Side-chain swaps in a nanobody against an Agromyces head-tail adaptor protein

The target was the head-tail adaptor protein from Agromyces, or possibly one domain of it: MGTNRRYPDRADERADEIRLEQAKLGSPVSLTTAEVRRTGHGAEAREPIPVNASVRYRFVYEEPRTVEGEAMAWTRGAVLVKYLDPVTNQDQFVWVYANAVTRRTQP

The starting nanobody, numbered sequentially rather than by an antibody scheme, was: QWQLVESGGGLVQAGGSLRLSCTASGFAVDPHMMGWYRQTAGNEREWVAFITAFDIRIYADSVKGRFTISRDNAKNTVYLQMNSLKPEDTAVYYCAADLDEFNTFSWGQGTPVTVSS

Predicted starting complex, target first:
Amino acid sequence: MGTNRRYPDRADERADEIRLEQAKLGSPVSLTTAEVRRTGHGAEAREPIPVNASVRYRFVYEEPRTVEGEAMAWTRGAVLVKYLDPVTNQDQFVWVYANAVTRRTQP
Amino acid sequence: QWQLVESGGGLVQAGGSLRLSCTASGFAVDPHMMGWYRQTAGNEREWVAFITAFDIRIYADSVKGRFTISRDNAKNTVYLQMNSLKPEDTAVYYCAADLDEFNTFSWGQGTPVTVSS
């Protein structure tokens, strides 16, 4: 069964706590497939590029959060960013507009 | 309600191959980022591979060249073809989807893969 529902199994209590904390913060707002396609053709990064990204969360009363991550793919106007979600301690992927992204290390 | 159901795991000898499947219900796989994570005992889940709406496929360094992710929209299914398997690939493999409209990153129950020498 999918992980989006609460299991009655007590072994999953920690997972339930993480999902509750993530629900309070909301999920990051990713551009939809249609929005990404409107920014041009996609291309995979040959190597991940360290970036900072300004990511908005669904409960939008707060300022966008800066996350440290890596650019994994892009179009002319959008970037797919991988970053470590501090609540779940797992990699998260989000498409953002390119103007929300800056490289962390410059040659 | 949505579901992700993984299948195709099992026991295989090193150097062998397995094909994992992830069938989605309640949402279409095409508009979503879909992928695979894996977890060994005592460790955090680690990302393995993702496929995006452009069929751009990205992989963790540890599996590049050996694993291939693909999508069959007609069957609403994402696949992970695992070749040249190593004992280090032993883990429970989870299908994952970025379900933007449901404000969550959802996983299936997992399918165990054991690679023996």
């Amino acid at each position: 069964m999918g992980t989006n529902r609460r299991y009655p199994d007590r072994a999953d209590e920690r997972a339930d706590e993480i999902r509750l904390e993530q629900a309070k913060l909301g999920s990051p707002v990713s551009l939809t497939t249609a929005e990404v396609r409107r920014t041009g053709h996609g291309a995979e990064a040959r190597e991940p590029i360290p970036v900072n990204a300004s990511v908005r969360y669904r409960f939008v009363y707060e300022e966008p959060r800066t996350v440290e991550g890596e650019a994994m793919a892009w179009t002319r106007g959008a970037v797919l960013v991988k970053y470590l979600d501090p609540v779940t301690n797992q990699d998260q992927f989000v498409w953002v507009y390119a103007n929300a992204v800056t490289r962390r290390t410059q040659p | 309600q949505w579901q992700l159901v993984e299948s195709g795991g099992g026991l295989v000898q090193a150097g062998g191959s397995l094909r994992l499947s992830c069938t989605a219900s309640g949402f279409a796989v095409d508009p979503h980022m879909m992928g695979w994570y894996r977890q060994t005992a005592g460790n955090e889940r680690e990302w393995v591979a993702f496929i995006t709406a452009f069929d751009i496929r990205i992989y963790a360094d540890s599996v590049k060249g050996r694993f291939t992710i693909s999508r069959d929209n007609a069957k609403n299914t994402v696949y992970l073809q695992m070749n040249s398997l190593k004992p280090e690939d032993t883990a429970v493999y989870y299908c994952a989807a970025d379900l933007d409209e449901f404000n969550t990153f959802s996983w299936g129950q997992g399918t165990p893969v054991t690679v023996s020498s």

Every structure and outcome here was predicted by computer, and none was checked by experiment.

The first mutant changed proline 31 to glutamate, in the nanobody's CDR1 loop, and was predicted to stabilize the complex. Both residues made a backbone hydrogen bond to target Thr33. The binder shifted, its Tyr37 losing a hydrogen bond to target Asp91 and its Phe54 leaving target Gly42 and Thr75. Those losses did not explain the gain, though removing proline's rigid ring may have let the loop settle. This mutant became the parent, the design on which further swaps were made and against which they were judged.

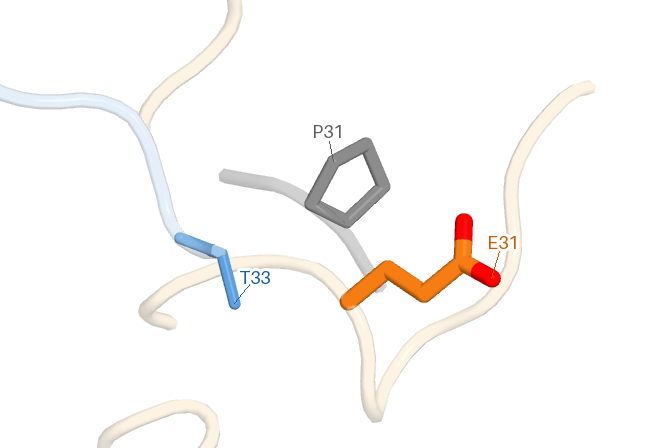
Proline 31 to glutamate beside target Thr33, with the old side chain gray, the new one orange and the target blue. Each close-up shows one of several predicted models, with close polar atoms joined by dashes; only those that persist from model to model count as bonds in the text.

Swapping asparagine 103 to aspartate, in CDR3, was predicted to destabilize the complex, so the parent stayed. The asparagine had grazed target Pro28 and Gln92, while the aspartate, in a shifted binder, only brushed target Arg6. A charge without a firm partner may not have repaid the cost of shedding water.

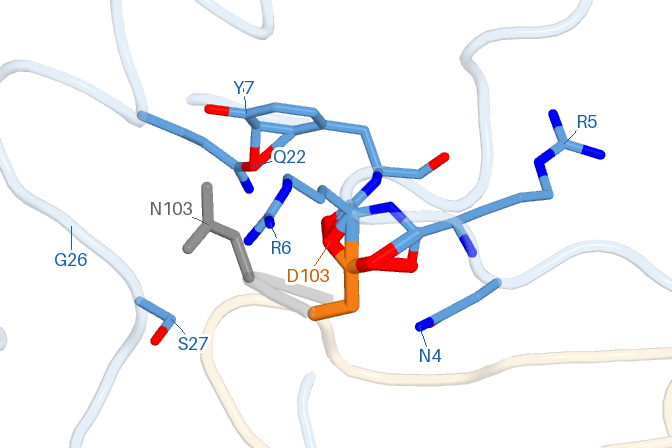
Asparagine 103 to aspartate, with target residues including Arg5, Arg6 and Ser27.

In CDR2, isoleucine 56 to leucine left the predicted stability about where it was. Leucine kept isoleucine's contacts with target Gly42, Ala43, Glu44 and Ala73 and also reached Trp95, while binder Arg57 gained a backbone hydrogen bond to target Glu44. The extra contacts brought no clear benefit, and the swap was set aside.

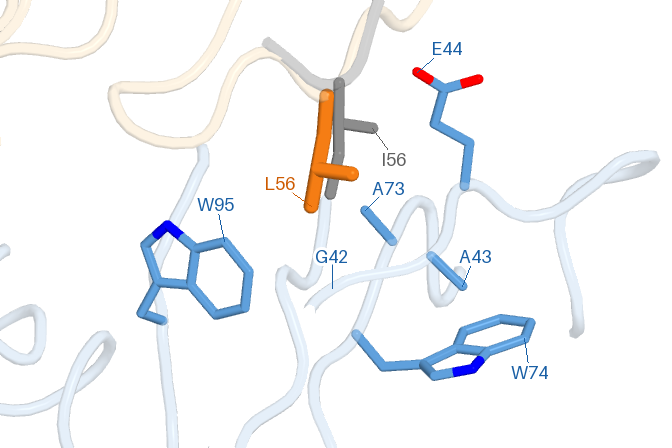
Isoleucine 56 to leucine among target Gly42, Ala43, Glu44, Ala73 and Trp95.

Next door, arginine 57 to histidine was predicted to destabilize the complex and was dropped. Either residue made only glancing contact with target Glu44, and binder Phe102 picked up a contact with target Ser27. Arginine's positive charge may have attracted the glutamate from a distance, which a mostly neutral histidine would do poorly.

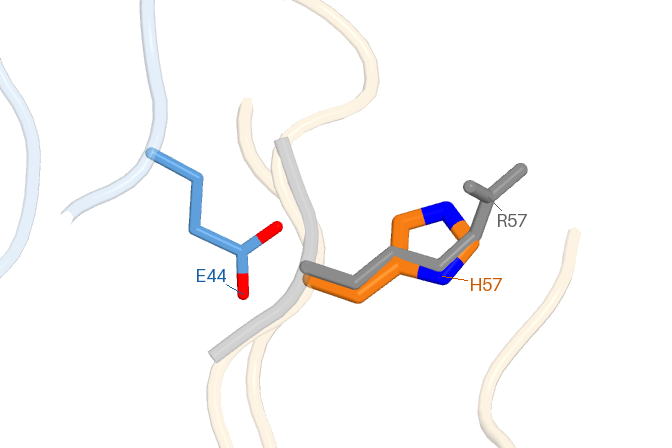
Arginine 57 to histidine near target Glu44.

With phenylalanine 54 to leucine, also in CDR2, the prediction was a more stable complex. Leucine still rested against target Val36 and Arg37, although it gave up the ring's contact with Trp95. Its neighbor, binder Ala53, now met target Thr33 and made a backbone hydrogen bond to Arg37. The smaller hydrophobic side chain perhaps let the loop sit more snugly against this target helix. Leu54 joined Glu31 in the parent.

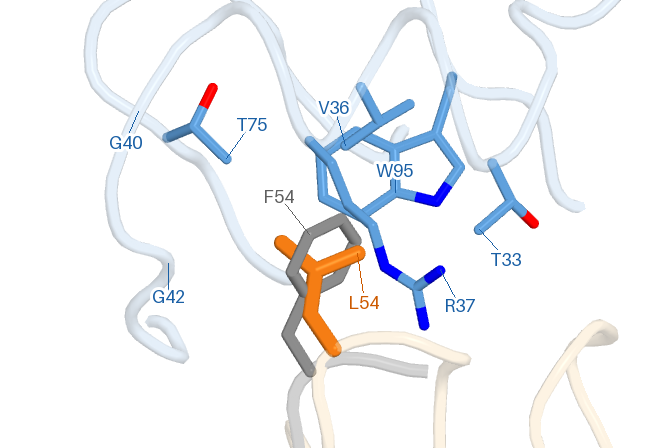
Phenylalanine 54 to leucine, with target Thr33, Val36, Arg37 and Trp95.

Changing phenylalanine 105 to aspartate, in CDR3, destabilized the modelled complex. The ring had lightly touched target Gln92, whereas the aspartate found no lasting partner, and a new contact between binder Trp47 and target Asp91 did not compensate. So faint a contact hardly explained the loss; the ring may instead have supported the shape of its own loop. The parent kept Phe105.

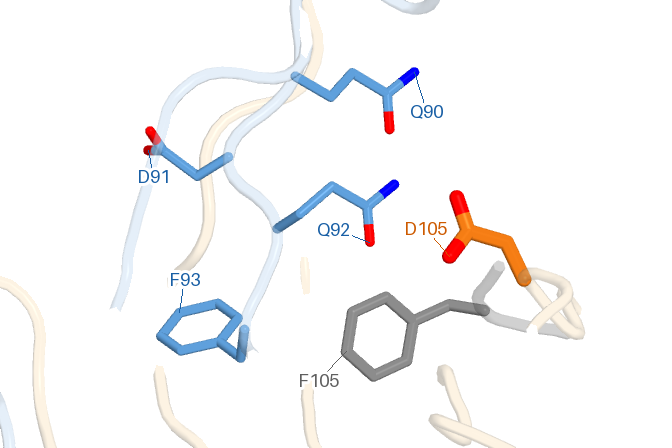
Phenylalanine 105 to aspartate beside the target stretch from Gln90 to Phe93.

Alanine 53 to proline, in CDR2, made little difference to the predicted stability and was not kept. Proline preserved both the contact with target Thr33 and the backbone hydrogen bond to Arg37, and elsewhere binder Glu44 came against target Asn89. The loop apparently accepted a rigid residue here without profiting from it.

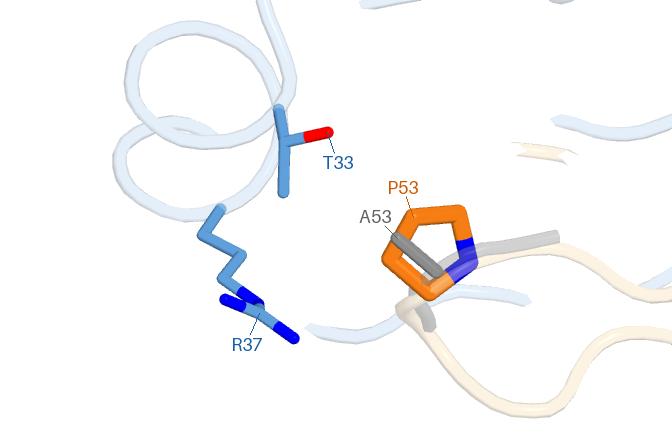
Alanine 53 to proline next to target Thr33 and Arg37.

Back in CDR1, methionine 33 to isoleucine was predicted to destabilize the complex severely. Methionine had lain against target Leu80 and Phe93, but isoleucine only skimmed Leu80 and Trp95, and the binder moved. The two are similarly hydrophobic, yet methionine is long and flexible while isoleucine branches close to the backbone, so reach and shape probably mattered. Met33 stayed.

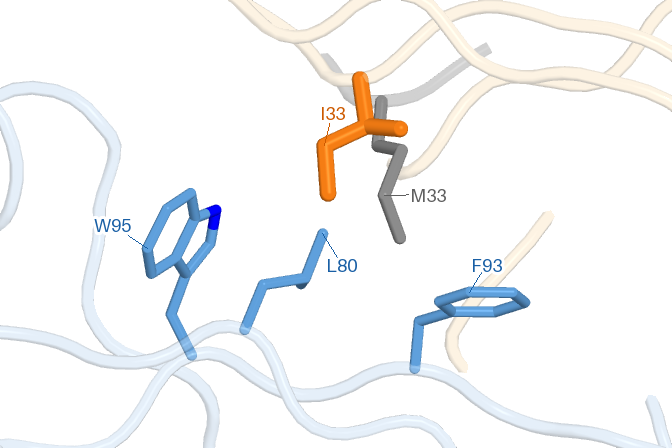
Methionine 33 to isoleucine, facing target Leu80, Phe93 and Trp95.

A double mutant combined phenylalanine 50 to tyrosine, in CDR2, with asparagine 103 to tyrosine, in CDR3. Predicted stability hardly changed. The binder shifted, but its ring at position 50 remained on target Phe93, while position 103 traded target Ser27 for Arg58. Both swaps may have been harmless, or their effects may have cancelled. Neither was carried forward.

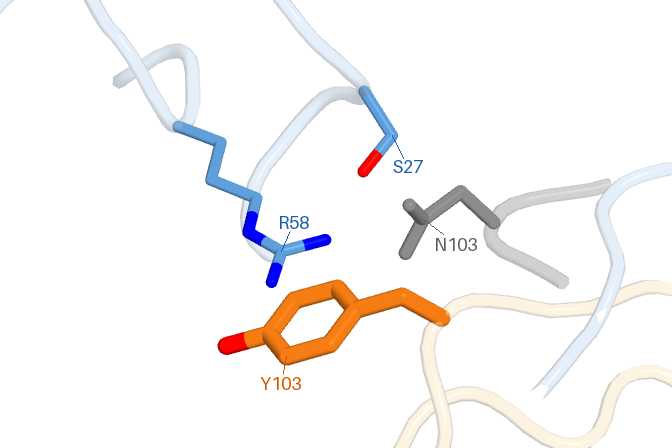
Asparagine 103 to tyrosine near target Ser27 and Arg58, with the old binder laid onto the new pose.

Asparagine 103 to glutamate was predicted to neither stabilize nor destabilize the complex, and the parent stood. In place of asparagine's contact with target Ser27, glutamate formed a salt bridge with target Arg58. Binder Glu44 also met target Asn89, and binder Phe105 met target Gln92. A salt bridge at a protein surface often earns little more than its charges lose by leaving water, which may have been the case here.

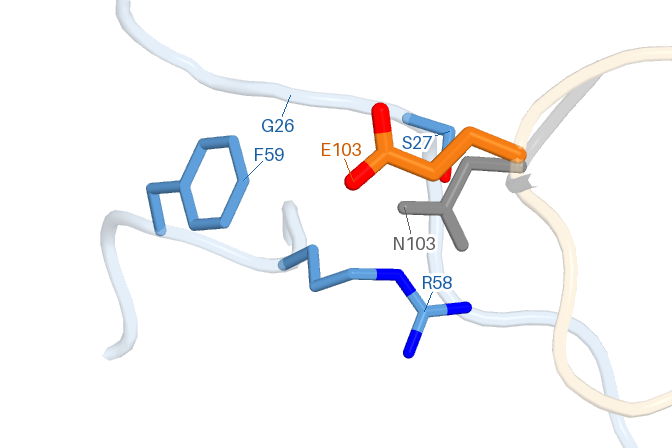
Asparagine 103 to glutamate, with target Gly26, Ser27, Arg58 and Phe59.

The swap of methionine 33 to phenylalanine gave a less stable complex in the prediction and was discarded. The ring lay against target Leu80 and Phe93, as methionine had, but the binder changed position. Reaching the same partners was apparently not enough. Together with the isoleucine result, this suggested that the patch suited a slender chain able to bend into place.

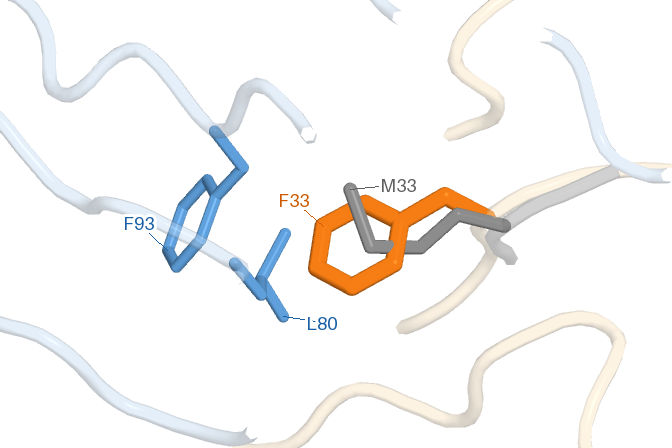
Methionine 33 to phenylalanine against target Leu80 and Phe93.

Enlarging phenylalanine 50 to tryptophan left the computed stability essentially level, so Phe50 remained. Tryptophan still sat on target Phe93, but binder Met33 lost its own contact with that residue. The larger ring may simply have taken over surface that the methionine had covered.

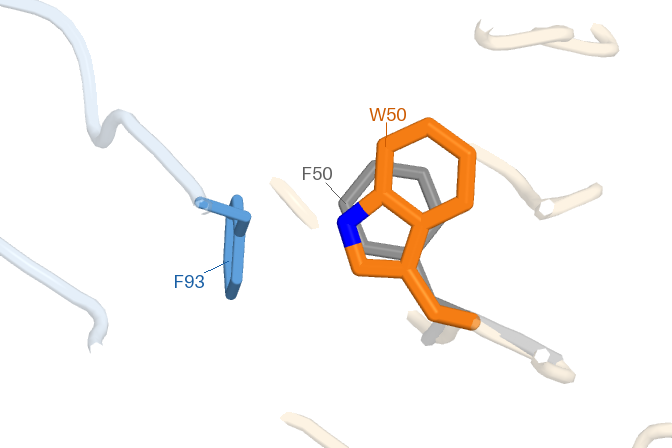
Phenylalanine 50 to tryptophan beside target Phe93.

The next mutant paired aspartate 30 to tyrosine, in CDR1, with isoleucine 56 to histidine, in CDR2, and was predicted to destabilize the complex. Position 30 only grazed target Arg37, before and after. Histidine kept the contacts with target Ala43, Glu44 and Ala73, exchanged Gly42 for Trp95 and hydrogen-bonded to the backbone of Trp74. Binder Arg57 also gained a backbone hydrogen bond to target Glu44. Burying a polar ring in a largely nonpolar site may have cost more than these bonds returned, but neither swap was tested alone, so the blame could not be assigned. Both were dropped.

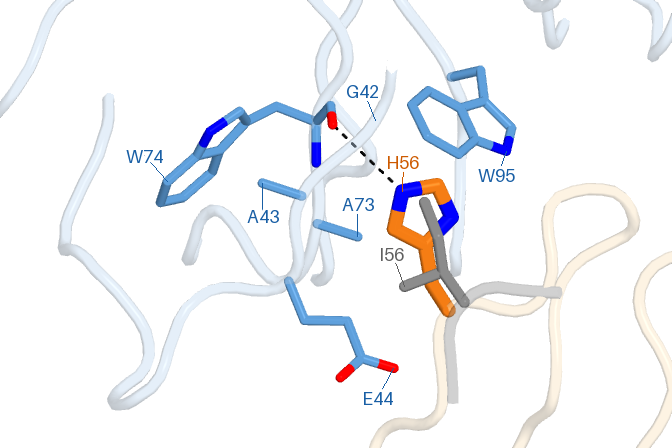
Isoleucine 56 to histidine among target Gly42, Ala43, Glu44, Ala73, Trp74 and Trp95.

Threonine 52 to methionine, in CDR2, came together with asparagine 103 to tyrosine, and the pair destabilized the modelled complex. Methionine pressed against target Leu80 and Trp95, which threonine had scarcely reached, while tyrosine kept only a faint contact with target Ser27. As the binder shifted, its Trp47 gained a hydrogen bond to target Asp91 and its Ala53 met target Val36. However, binder Met33 left target Leu80, binder Leu54 left target Val36, and binder Ala53 lost its hydrogen bond to target Arg37. The longer side chain at 52 perhaps crowded out its neighbors, though the tyrosine could have contributed. The parent was unchanged.

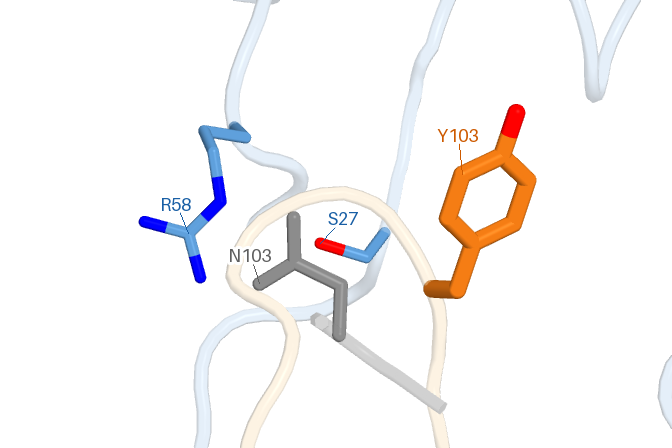
Asparagine 103 to tyrosine, with target Ser27 and Arg58.

Combining isoleucine 56 to leucine with glutamate 101 to glutamine, in CDR3, was predicted to stabilize the complex. Leucine again added target Trp95 to its contacts, and binder Arg57 again made its backbone hydrogen bond to target Glu44. Where the glutamate had lacked a regular partner, glutamine settled against target Val29 and Thr32, and its backbone bonded to the backbone of Ser30. Binder Asn103 also gained a hydrogen bond to the backbone of target Phe93. Because the leucine alone had been neutral, albeit in an earlier parent, the glutamine was the likelier source of the gain. Losing the charge may have let CDR3 lie closer to the target. Both swaps entered the parent.

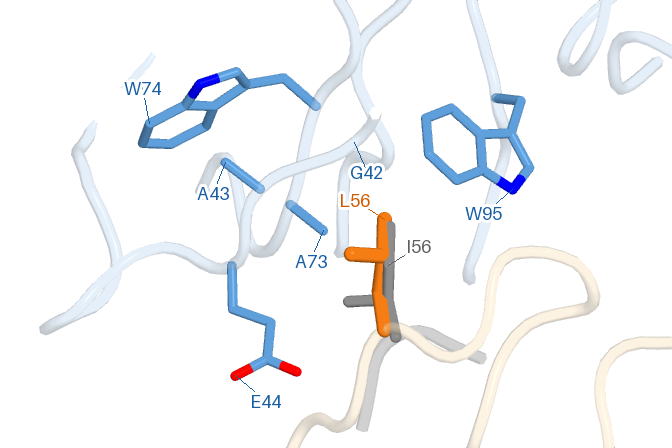
Isoleucine 56 to leucine, with target Gly42, Ala43, Glu44, Ala73, Trp74 and Trp95.

Lengthening aspartate 30 to glutamate had no clear effect on predicted stability, and Asp30 was retained. Both residues made a backbone hydrogen bond to target Arg37, an interaction that one extra carbon in the side chain would not be expected to alter.

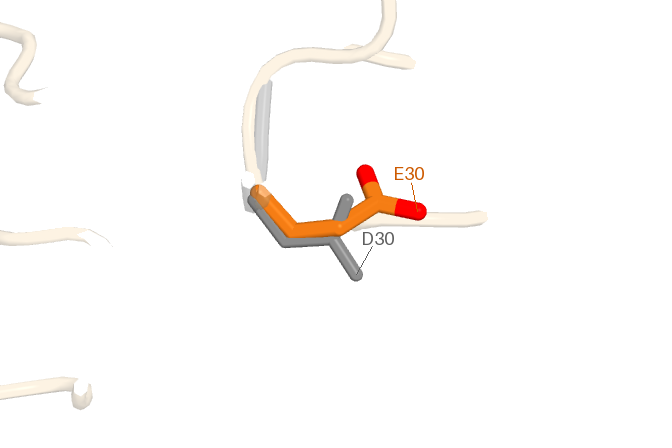
Aspartate 30 to glutamate, with no target residue near enough to be drawn.

Two CDR2 swaps, leucine 54 to glycine and leucine 56 to phenylalanine, were together predicted to destabilize the complex greatly. In the parent, Leu54 had covered target Val36 and Arg37, and Leu56 had nestled among target Gly42, Ala43, Glu44, Ala73 and Trp95. The mutant could not be placed reliably on the target, so its contacts were unknown. Glycine may have removed a hydrophobic anchor and loosened the loop, phenylalanine may have overfilled its site, or both. The two leucines stayed.

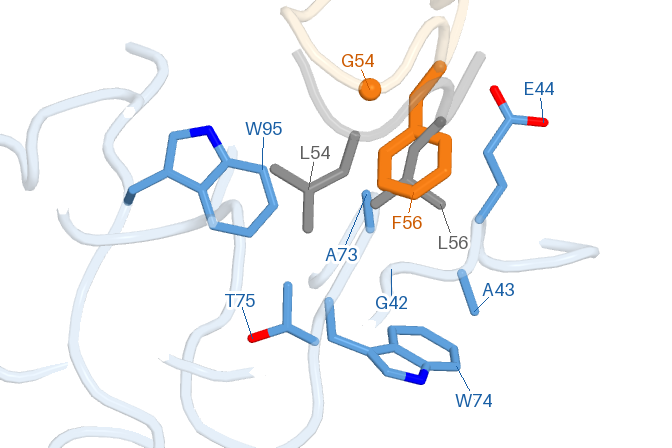
Leucine 54 to glycine and leucine 56 to phenylalanine, with target Gly42 through Glu44, Ala73 through Thr75, and Trp95.

Changing arginine 57 to tyrosine destabilized the computed complex, and the swap was not adopted. Tyrosine kept the backbone hydrogen bond to target Glu44 and also leaned on that residue. Binder Trp47 gained packing and a hydrogen bond with target Asp91, and binder Asn103 met target Pro28. These added contacts did not account for the decline. As with histidine, losing a positive charge near the target's glutamate was a plausible cause.

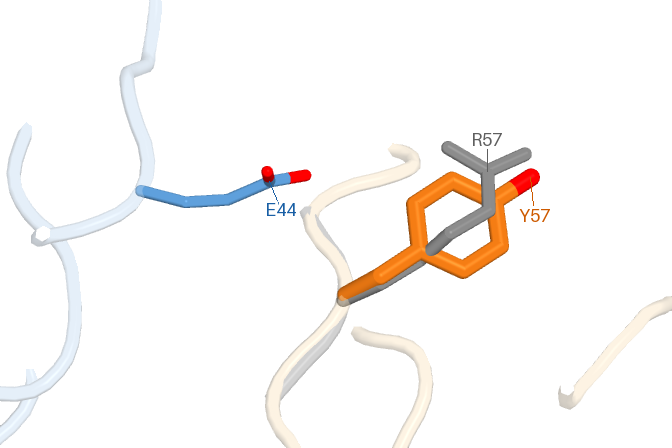
Arginine 57 to tyrosine beside target Glu44.

The best design overall carried four swaps: proline 31 to glutamate, phenylalanine 54 to leucine, isoleucine 56 to leucine and glutamate 101 to glutamine. It was predicted to form a far more stable complex than the starting nanobody, and its interface was modelled with confidence.

Its sequence was: QWQLVESGGGLVQAGGSLRLSCTASGFAVDEHMMGWYRQTAGNEREWVAFITALDLRIYADSVKGRFTISRDNAKNTVYLQMNSLKPEDTAVYYCAADLDQFNTFSWGQGTPVTVSS

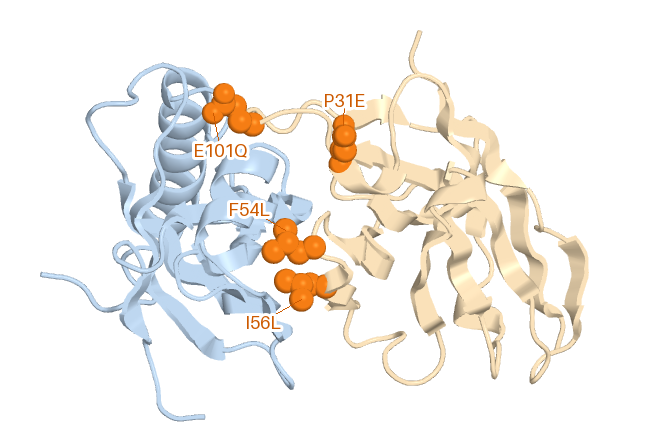
The whole final complex, with the target pale blue, the binder pale orange and the side chains that differ from the start as orange spheres.

Taken together, the predictions favored a binder that covered two hydrophobic areas of this target with side chains of fitting shape. Around target Phe93, the interface rested on binder Met33, Trp47, Phe50 and Ile58. Position 33 did best with flexible methionine, whereas position 50 tolerated other aromatic rings. In CDR2, medium-sized aliphatic residues were preferred: leucine at 54 against target Val36 and Arg37, and leucine or isoleucine at 56 against target Ala43 and Ala73. Hydrogen bonds involving the backbone, at binder positions 30, 31, 53, 57 and 101 to 103, surrounded these areas. There the predictions favored glutamate over proline at 31, positively charged arginine at 57 and, most likely, neutral glutamine at 101.

The changes to avoid, by the same predictions, were a branched or aromatic residue at 33, an uncharged ring at 57, aspartate at 103 or 105, and glycine at 54 combined with phenylalanine at 56. Methionine at 52 and histidine at 56 were also suspect, though each appeared only alongside another swap. Extra contacts, even a salt bridge, were no guarantee of greater predicted stability.